# Design review of a nanobody against a DUF3565 domain-containing protein

The surface covered by this nanobody, on a DUF3565 domain-containing protein from Hyphomicrobiales, was made of short strands and neighboring loops that offered both nonpolar side chains and exposed backbone.

Target sequence: MWRLVVEAPFEEDIELAVIDDEGIHALIFPCQRLSGGWANALTGEMLEVHPTHWRAWKMQRCDACDLH

Starting nanobody: EVQLVESGGGLVQPGGSLRLSCAASGFTISNSHMAWFRQAPGKEREGVSGISISRGITYYADSVKGRFTISSDNAKNTVYLQMNSLRPEDTAVYYCARNTVYSSSSRPSKIKTYWGKGTLVTVSS

Structure prediction before any mutation:
Amino acid sequence: MWRLVVEAPFEEDIELAVIDDEGIHALIFPCQRLSGGWANALTGEMLEVHPTHWRAWKMQRCDACDLH
Amino acid sequence: EVQLVESGGGLVQPGGSLRLSCAASGFTISNSHMAWFRQAPGKEREGVSGISISRGITYYADSVKGRFTISSDNAKNTVYLQMNSLRPEDTAVYYCARNTVYSSSSRPSKIKTYWGKGTLVTVSS
Repeated sequence: MWRLVVEAPFEEDIELAVIDDEGIHALIFPCQRLSGGWANALTGEMLEVHPTHWRAWKMQRCDACDLH
Repeated sequence: EVQLVESGGGLVQPGGSLRLSCAASGFTISNSHMAWFRQAPGKEREGVSGISISRGITYYADSVKGRFTISSDNAKNTVYLQMNSLRPEDTAVYYCARNTVYSSSSRPSKIKTYWGKGTLVTVSS
């Protein structure tokens, strides 16, 4: 379920999207809300994106995915 | 100009393995975030796995963790999905995807996702 971006939590992995007349345009990598804006959670790079909606990121990072 | 071409799908019995390939052209994958998605009939497209190639960081959906492995070969500009211990619920069309963000200081950003045509994986006895 997509929620308005103003409700986005800080410092959690989230999915961000721009929802407009043409549909849902989601980033395919995890993002985070920071005090300075939006960041790619994988790289830490700040994103020049103006999202309208967010939802929880469902995939798990694979720091140790091969054995557990 | 940007193209993603998936291959490697097919019919396989439960417990079997397949390796999907996504050949990219029109851009260099080494600085990209690439992902695999899948869509089963009557269901929404869902994320399967992603990779930040420059950082070497991977992600997996809970349902595939431990069974699927995403990887890349930068020299071949290709991303792979090794699928082991396949189950009937893995049956879907698998898509390779790439985002591009059109940045601008003066207008709303545009997110564009490039999708391949998909490759069908059927897991059935």

Residues are numbered sequentially along each chain, without an antibody numbering scheme. The structures and binding effects described here may be plausible, but all were computed and none was measured.

At the start, the binder's CDR3 lay against target residues His25 to Ile28, Glu48 and Val49. Binder His33 in CDR1 and Phe37 in the framework met target Ile28. CDR2 and the adjoining framework covered target Pro30, Leu42, Thr43 and part of the stretch from Trp57 to Cys65. Each mutant was made from the current lead, initially this starting nanobody, and compared with it.

## Asn99→Gln + Ser109→Asn

With Asn99→Gln + Ser109→Asn in CDR3, predicted binding was essentially unchanged, and neither mutation was kept. Gln99 preserved the hydrogen bonds to the backbone of target Ala26 and Ile28, suggesting that a longer amide could do the same job. Asn109 stayed against target Val49 but exchanged a hydrogen bond to the target's Glu48 backbone for one to its His50.

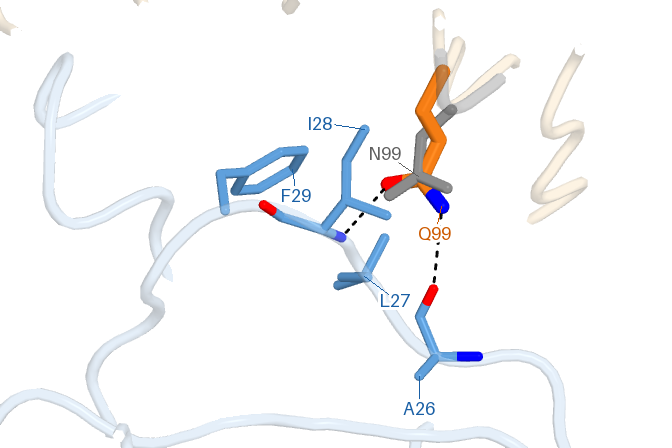
Binder Asn99→Gln is shown with the old side chain in gray, the new one in orange, and target Ala26, Leu27, Ile28 and Phe29 in blue. Only one of the repeated predictions is pictured each time, with dashes for its possible hydrogen bonds; some don't hold up in repeat predictions, and the text doesn't count them.

## Asn99→Ile + Lys110→His

Asn99→Ile + Lys110→His was predicted to weaken binding greatly and was dropped. The mutant could not be placed reliably on the target. Isoleucine lacks the amide that had bonded to the backbone of target Ala26 and Ile28, whereas binder Lys110 had made no consistent contact. Position 99 was therefore the likelier cause, although this pair could not establish that.

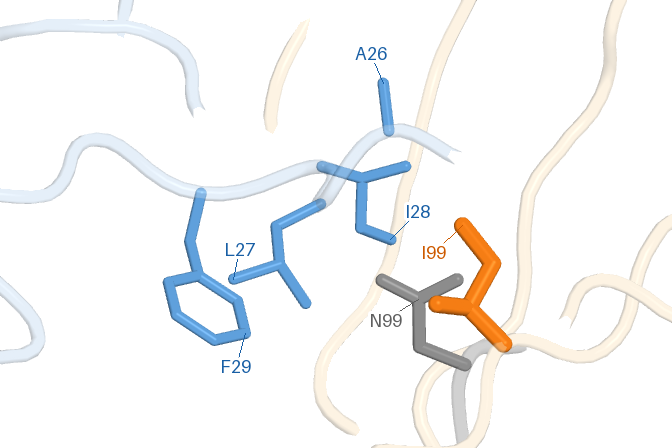
Binder Asn99→Ile is shown beside target Ala26, Leu27, Ile28 and Phe29.

## Tyr59→Arg

Tyr59→Arg in CDR2 was computed to be unfavorable, and the tyrosine stayed. Its ring had rested against target Pro30, Leu42, Trp57 and Met59. A flexible, charged side chain probably suited this nonpolar patch poorly, though the mutant's modelled position was too uncertain to reveal new contacts.

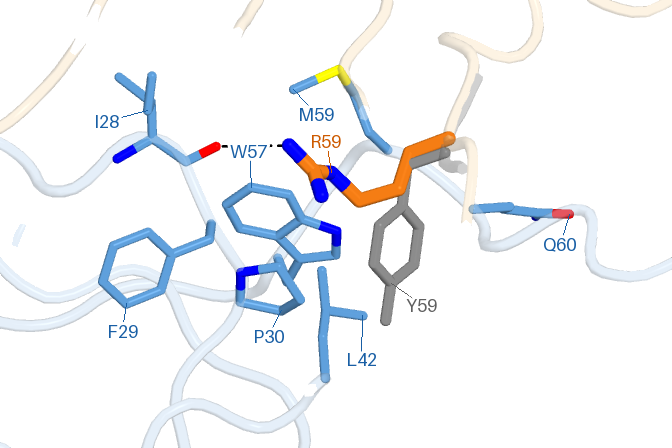
Binder Tyr59→Arg appears with target residues including Pro30, Leu42, Trp57 and Met59.

## Ile111→Arg

The Ile111→Arg mutant was predicted to bind far more weakly and was set aside. This CDR3 isoleucine had lain against target His25, Leu27 and Val49. No dependable arrangement emerged for arginine, whose extra length and charge were presumably hard to accommodate among those largely nonpolar neighbors.

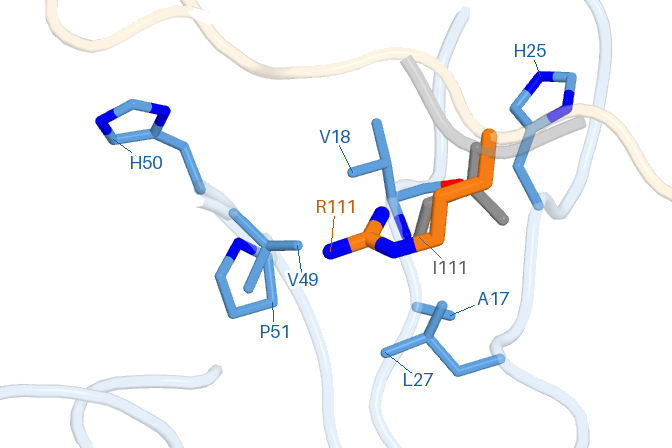
Binder Ile111→Arg is drawn with nearby target residues, among them His25, Leu27 and Val49.

## His33→Tyr

His33→Tyr in CDR1 was predicted to strengthen binding, and this mutant became the current lead. Tyrosine gave up histidine's hydrogen bond to the target Ile28 backbone, kept the contacts with target Ile28 and Phe29, and also reached target Leu42. The larger ring may have fitted this nonpolar surface better.

CDR2 adjusted as well. Binder Ile57 met target Arg61 and binder Thr58 added a hydrogen bond to the target Cys62 backbone, while binder Ser52 and Arg55 stopped resting on target Leu42 and Thr43, respectively.

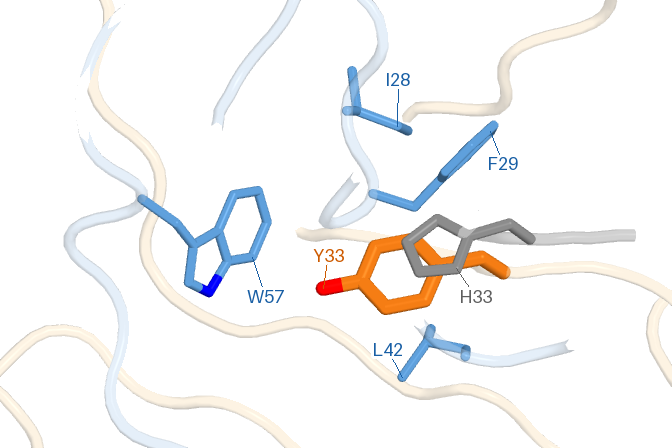
Binder His33→Tyr is shown with target Ile28, Phe29, Leu42 and Trp57.

## Tyr59→Thr

Tyr59→Thr reduced predicted binding and was not retained. Threonine still touched target Met59, Gln60 and Arg61, but no longer reached target Pro30, Leu42 or Trp57. Together with the arginine result, this suggested that the site favored a broad aromatic side chain able to span the patch.

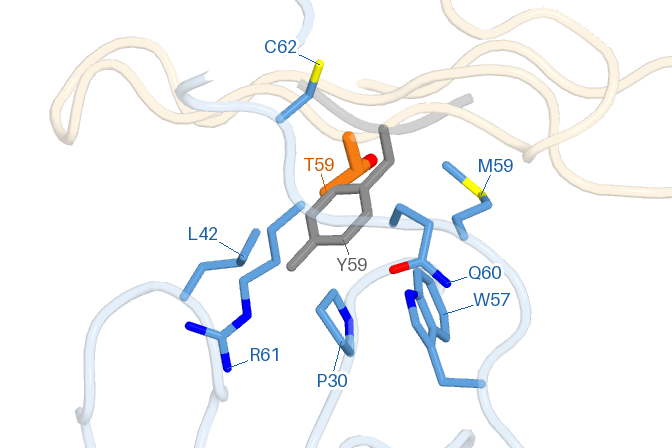
Binder Tyr59→Thr appears beside target Pro30, Leu42, Trp57 and Met59 through Cys62.

## Thr58→Asn

Thr58→Asn in CDR2 was computed to be about neutral, so the current lead stood. Threonine's side-chain hydrogen bond to target Cys62 disappeared, while the bond between the two backbones survived. The side-chain bond apparently contributed little.

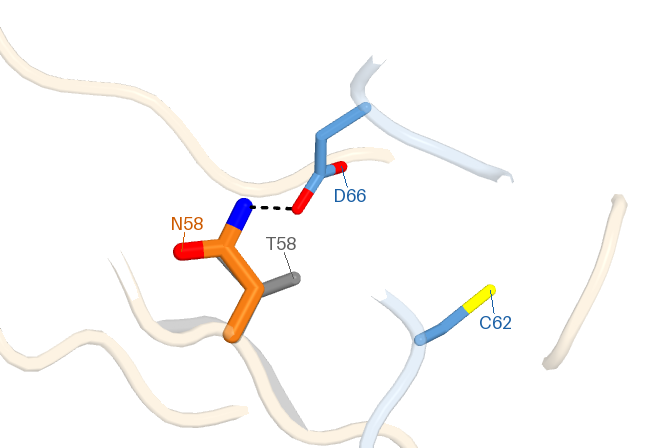
Binder Thr58→Asn is shown with target Cys62 and Asp66.

## Ala35→Tyr

Ala35→Tyr in CDR1 was computed to be strongly unfavorable and was discarded. Alanine had only grazed target Ile28, and the mutant yielded no trustworthy complex. A light contact need not mean spare room: the bulky ring may have crowded the target or neighboring binder side chains.

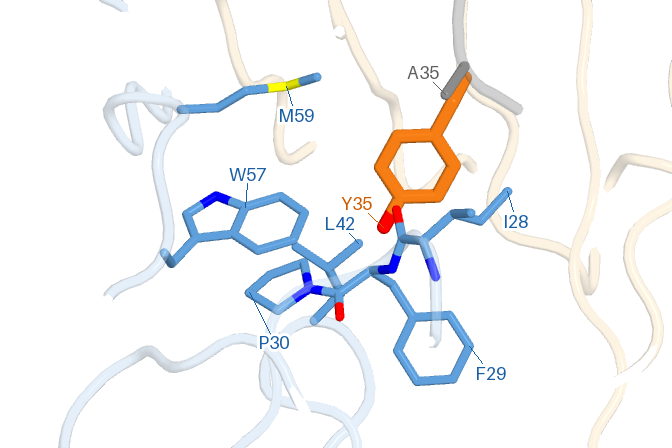
Binder Ala35→Tyr is drawn with target residues including Ile28, Phe29 and Pro30.

## Asn99→Ile

On its own, Asn99→Ile sharply reduced predicted binding, and asparagine was retained. In the current lead it had touched target Leu27 and Ile28 and hydrogen-bonded to the latter's backbone. With isoleucine, the binder's placement again became uncertain. The loss thus did not require Lys110→His, and it suggested that the target backbone here needed a polar partner despite the nonpolar side chains around it.

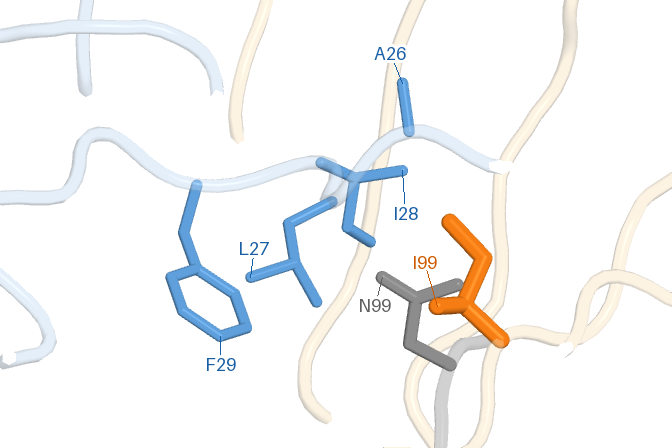
Binder Asn99→Ile appears alongside the target segment from Ala26 to Phe29.

## Tyr33→Pro

The Tyr33→Pro mutant was predicted to bind more weakly and went no further. Proline kept contact with target Phe29 but lost target Ile28 and Leu42. Binder Tyr59 also lost target Gln60 and Arg61 while gaining a hydrogen bond to the target Ile28 backbone. Proline's short reach and constrained backbone could both have contributed.

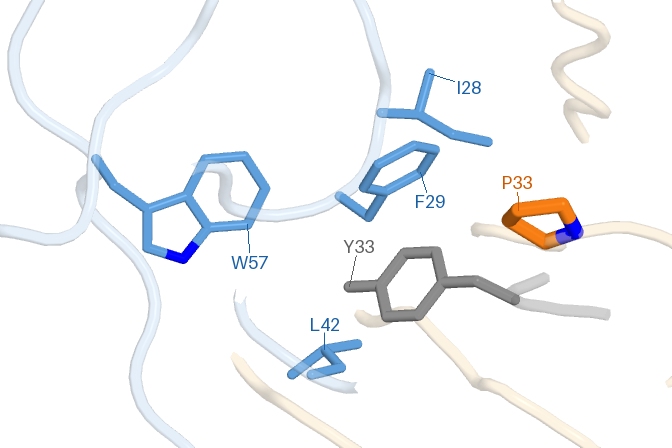
Binder Tyr33→Pro is shown with target Ile28, Phe29, Leu42 and Trp57.

## Ile57→Gln

Ile57→Gln in CDR2 was predicted to weaken binding and was not adopted. Isoleucine had touched both Leu42 and Arg61 of the target, whereas glutamine kept only Arg61. The polar amide was probably a poorer partner for the leucine than a branched hydrocarbon had been.

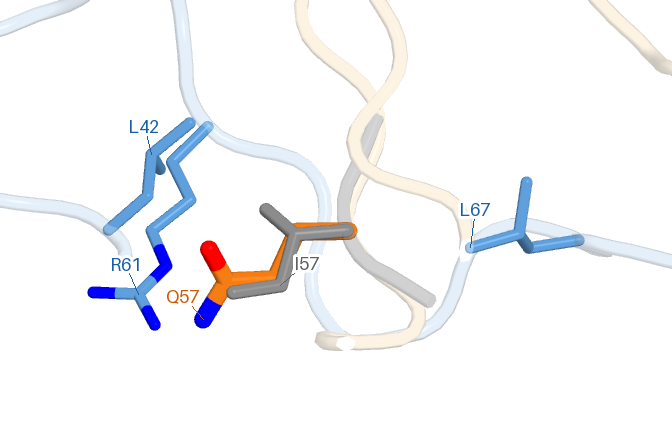
Binder Ile57→Gln is drawn beside target Leu42, Arg61 and Leu67.

## Tyr33→Ile

After Tyr33→Ile, predicted binding was about the same, and tyrosine remained in the current lead. Isoleucine held on to target Phe29 and Leu42 but lost target Ile28, which binder Ala35 now contacted. Binder Ser52 and Arg55 regained target Leu42 and Thr43, respectively, perhaps offsetting CDR2's lost contacts with target Gln60 and Arg61. An aromatic ring was evidently not essential here.

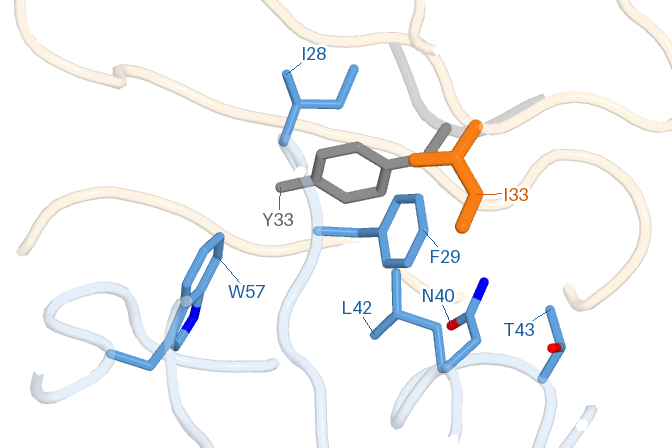
Binder Tyr33→Ile appears with target residues including Ile28, Phe29, Leu42 and Thr43.

## Pro108→Asn

Pro108→Asn in CDR3 left predicted binding effectively unchanged and was not carried forward. Both residues merely brushed target His50, consistent with a peripheral position where neither side chain contributed much.

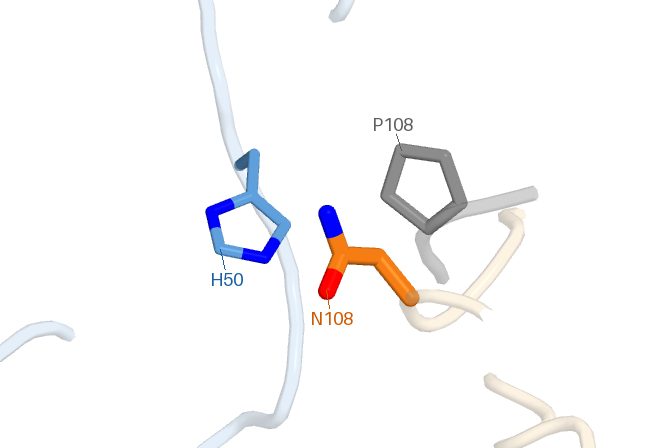
Binder Pro108→Asn is shown next to target His50.

## Tyr33→Leu

Tyr33→Leu was predicted to weaken binding severely and was rejected. Like isoleucine, leucine touched target Phe29 and Leu42 and lost target Ile28, although this time binder Ala35 and Ser52 gained no contacts. The different branching of the two isomers may have mattered, but the contacts did not clearly explain so large a gap.

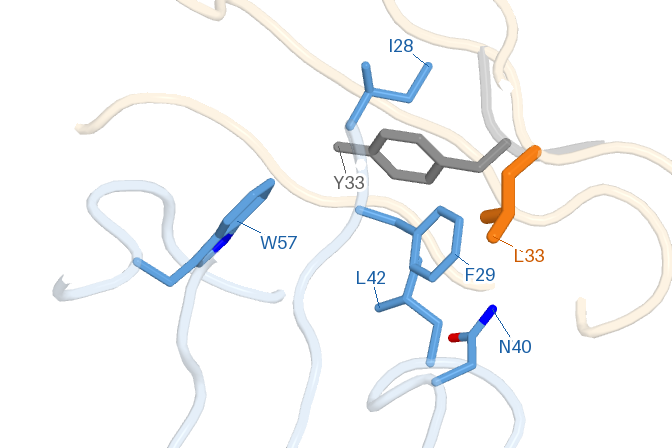
Binder Tyr33→Leu is drawn with target Ile28, Phe29, Asn40, Leu42 and Trp57.

## Val101→Ile

The Val101→Ile mutant was predicted to bind more tightly and became the current lead, retaining Tyr33. At this CDR3 position, valine had only skimmed target Leu27 and Glu48. Isoleucine settled against target Leu27 and Leu47, and binder Arg55 regained contact with target Thr43. The extra carbon probably supplied the reach needed to bury more of the two leucines.

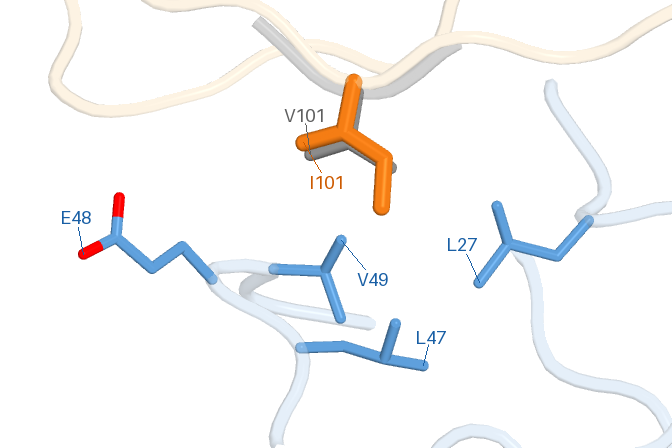
Binder Val101→Ile appears with target Leu27, Leu47, Glu48 and Val49.

## Ser52→Ile + Tyr59→Arg

Ser52→Ile + Tyr59→Arg, both in CDR2, greatly reduced predicted binding, and neither was kept. No reliable binding geometry was found. Serine had made only glancing contact with target Leu42 and Leu67, while tyrosine had covered the patch around target Pro30 and Trp57. Tyr59→Arg had already been unfavorable alone and likely contributed, but the effect of Ser52→Ile could not be separated.

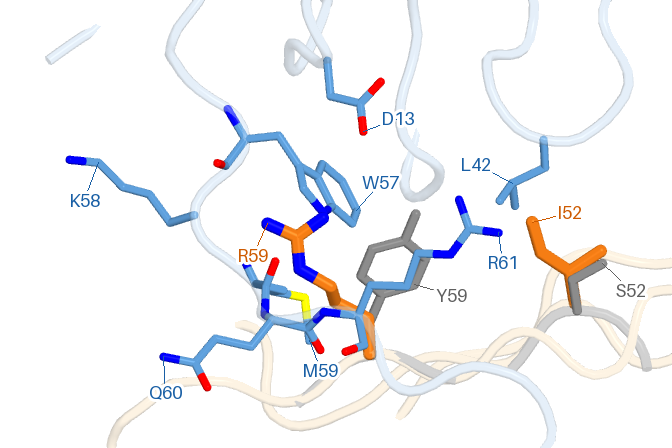
The binder's Ser52→Ile + Tyr59→Arg mutant is laid onto the earlier design's pose, with target residues including Leu42, Trp57 and Met59.

## Ile57→Val

Ile57→Val made no appreciable difference to predicted binding, so isoleucine stayed. Valine preserved the contacts with target Leu42 and Arg61. Set beside the glutamine result, this suggested that nonpolar contact with the leucine mattered more than exact side-chain length.

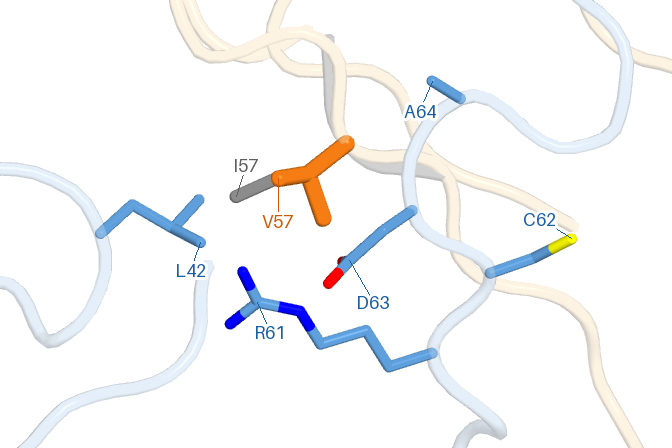
Binder Ile57→Val is shown with target Leu42 and Arg61 through Ala64.

## Thr58→Ala + Arg98→Trp

Thr58→Ala + Arg98→Trp was computed to be favorable, and both mutations entered the current lead. Ala58 in CDR2 lost the side-chain hydrogen bond to target Cys62 but kept the backbone one. Trp98 in CDR3, like the arginine before it, scarcely reached target Ile28.

Elsewhere, binder Tyr33 gained contact with target Pro30, and binder Ile111 with target Ala26. Binder Arg55 lost its contact with target Thr43, and binder Asn99 its hydrogen bond to target Ile28. A subtle reseating may have helped, but the mutated residues' own contacts did not explain the gain, and neither mutation could be credited alone.

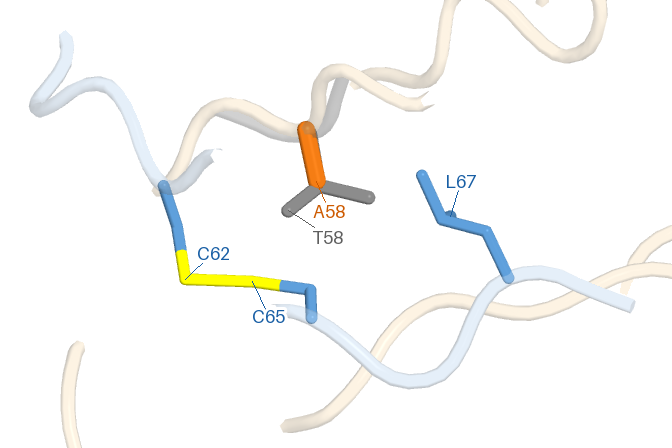
Binder Thr58→Ala is drawn beside target Cys62, Cys65 and Leu67.

## His33→Tyr + Thr58→Ala + Arg98→Trp + Val101→Ile

The best design overall combined these four mutations. It was predicted to bind far more tightly than the starting nanobody, and its interface was modelled with confidence.

Final nanobody: EVQLVESGGGLVQPGGSLRLSCAASGFTISNSYMAWFRQAPGKEREGVSGISISRGIAYYADSVKGRFTISSDNAKNTVYLQMNSLRPEDTAVYYCAWNTIYSSSSRPSKIKTYWGKGTLVTVSS

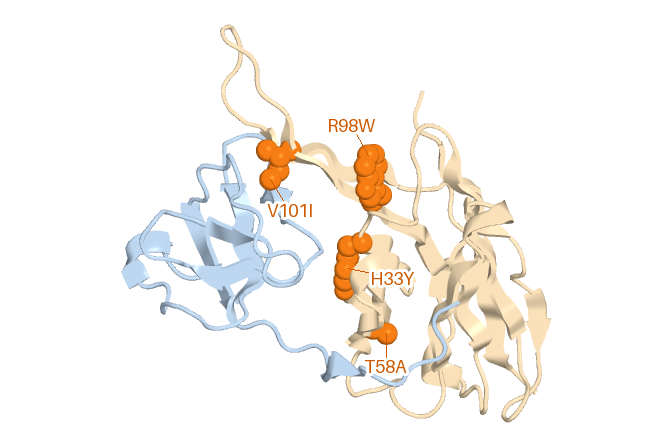
The whole final complex is shown with the target in pale blue, the binder in pale orange, and the side chains that differ from the start as orange spheres.

## What the predictions favored on this target

The predictions favored well-fitted nonpolar contacts in two areas. Around target Ile28, Phe29, Pro30, Leu42 and Trp57, the binder did best with tyrosine at 59, isoleucine or valine at 57, and tyrosine or isoleucine at 33. Around target Leu27, Leu47 and Val49, it did best with isoleucine at both 101 and 111.

Hydrogen bonds to the target backbone accompanied these patches. Binder position 99 favored an amide facing target Ala26 and Ile28, with glutamine tolerated in a double mutant. The backbones of binder residues 58 and 60 paired with target Cys62 and Gln60, which probably explains the freedom of the side chain at 58. Binder Ala58 and Trp98 were supported only as a pair, and the framework contacts from Phe37 and Tyr60 went untested.

The binder changes to avoid, by these predictions, were arginine at 59 or 111, threonine at 59, glutamine at 57, isoleucine at 99, a bulky ring at 35, and proline or leucine at 33.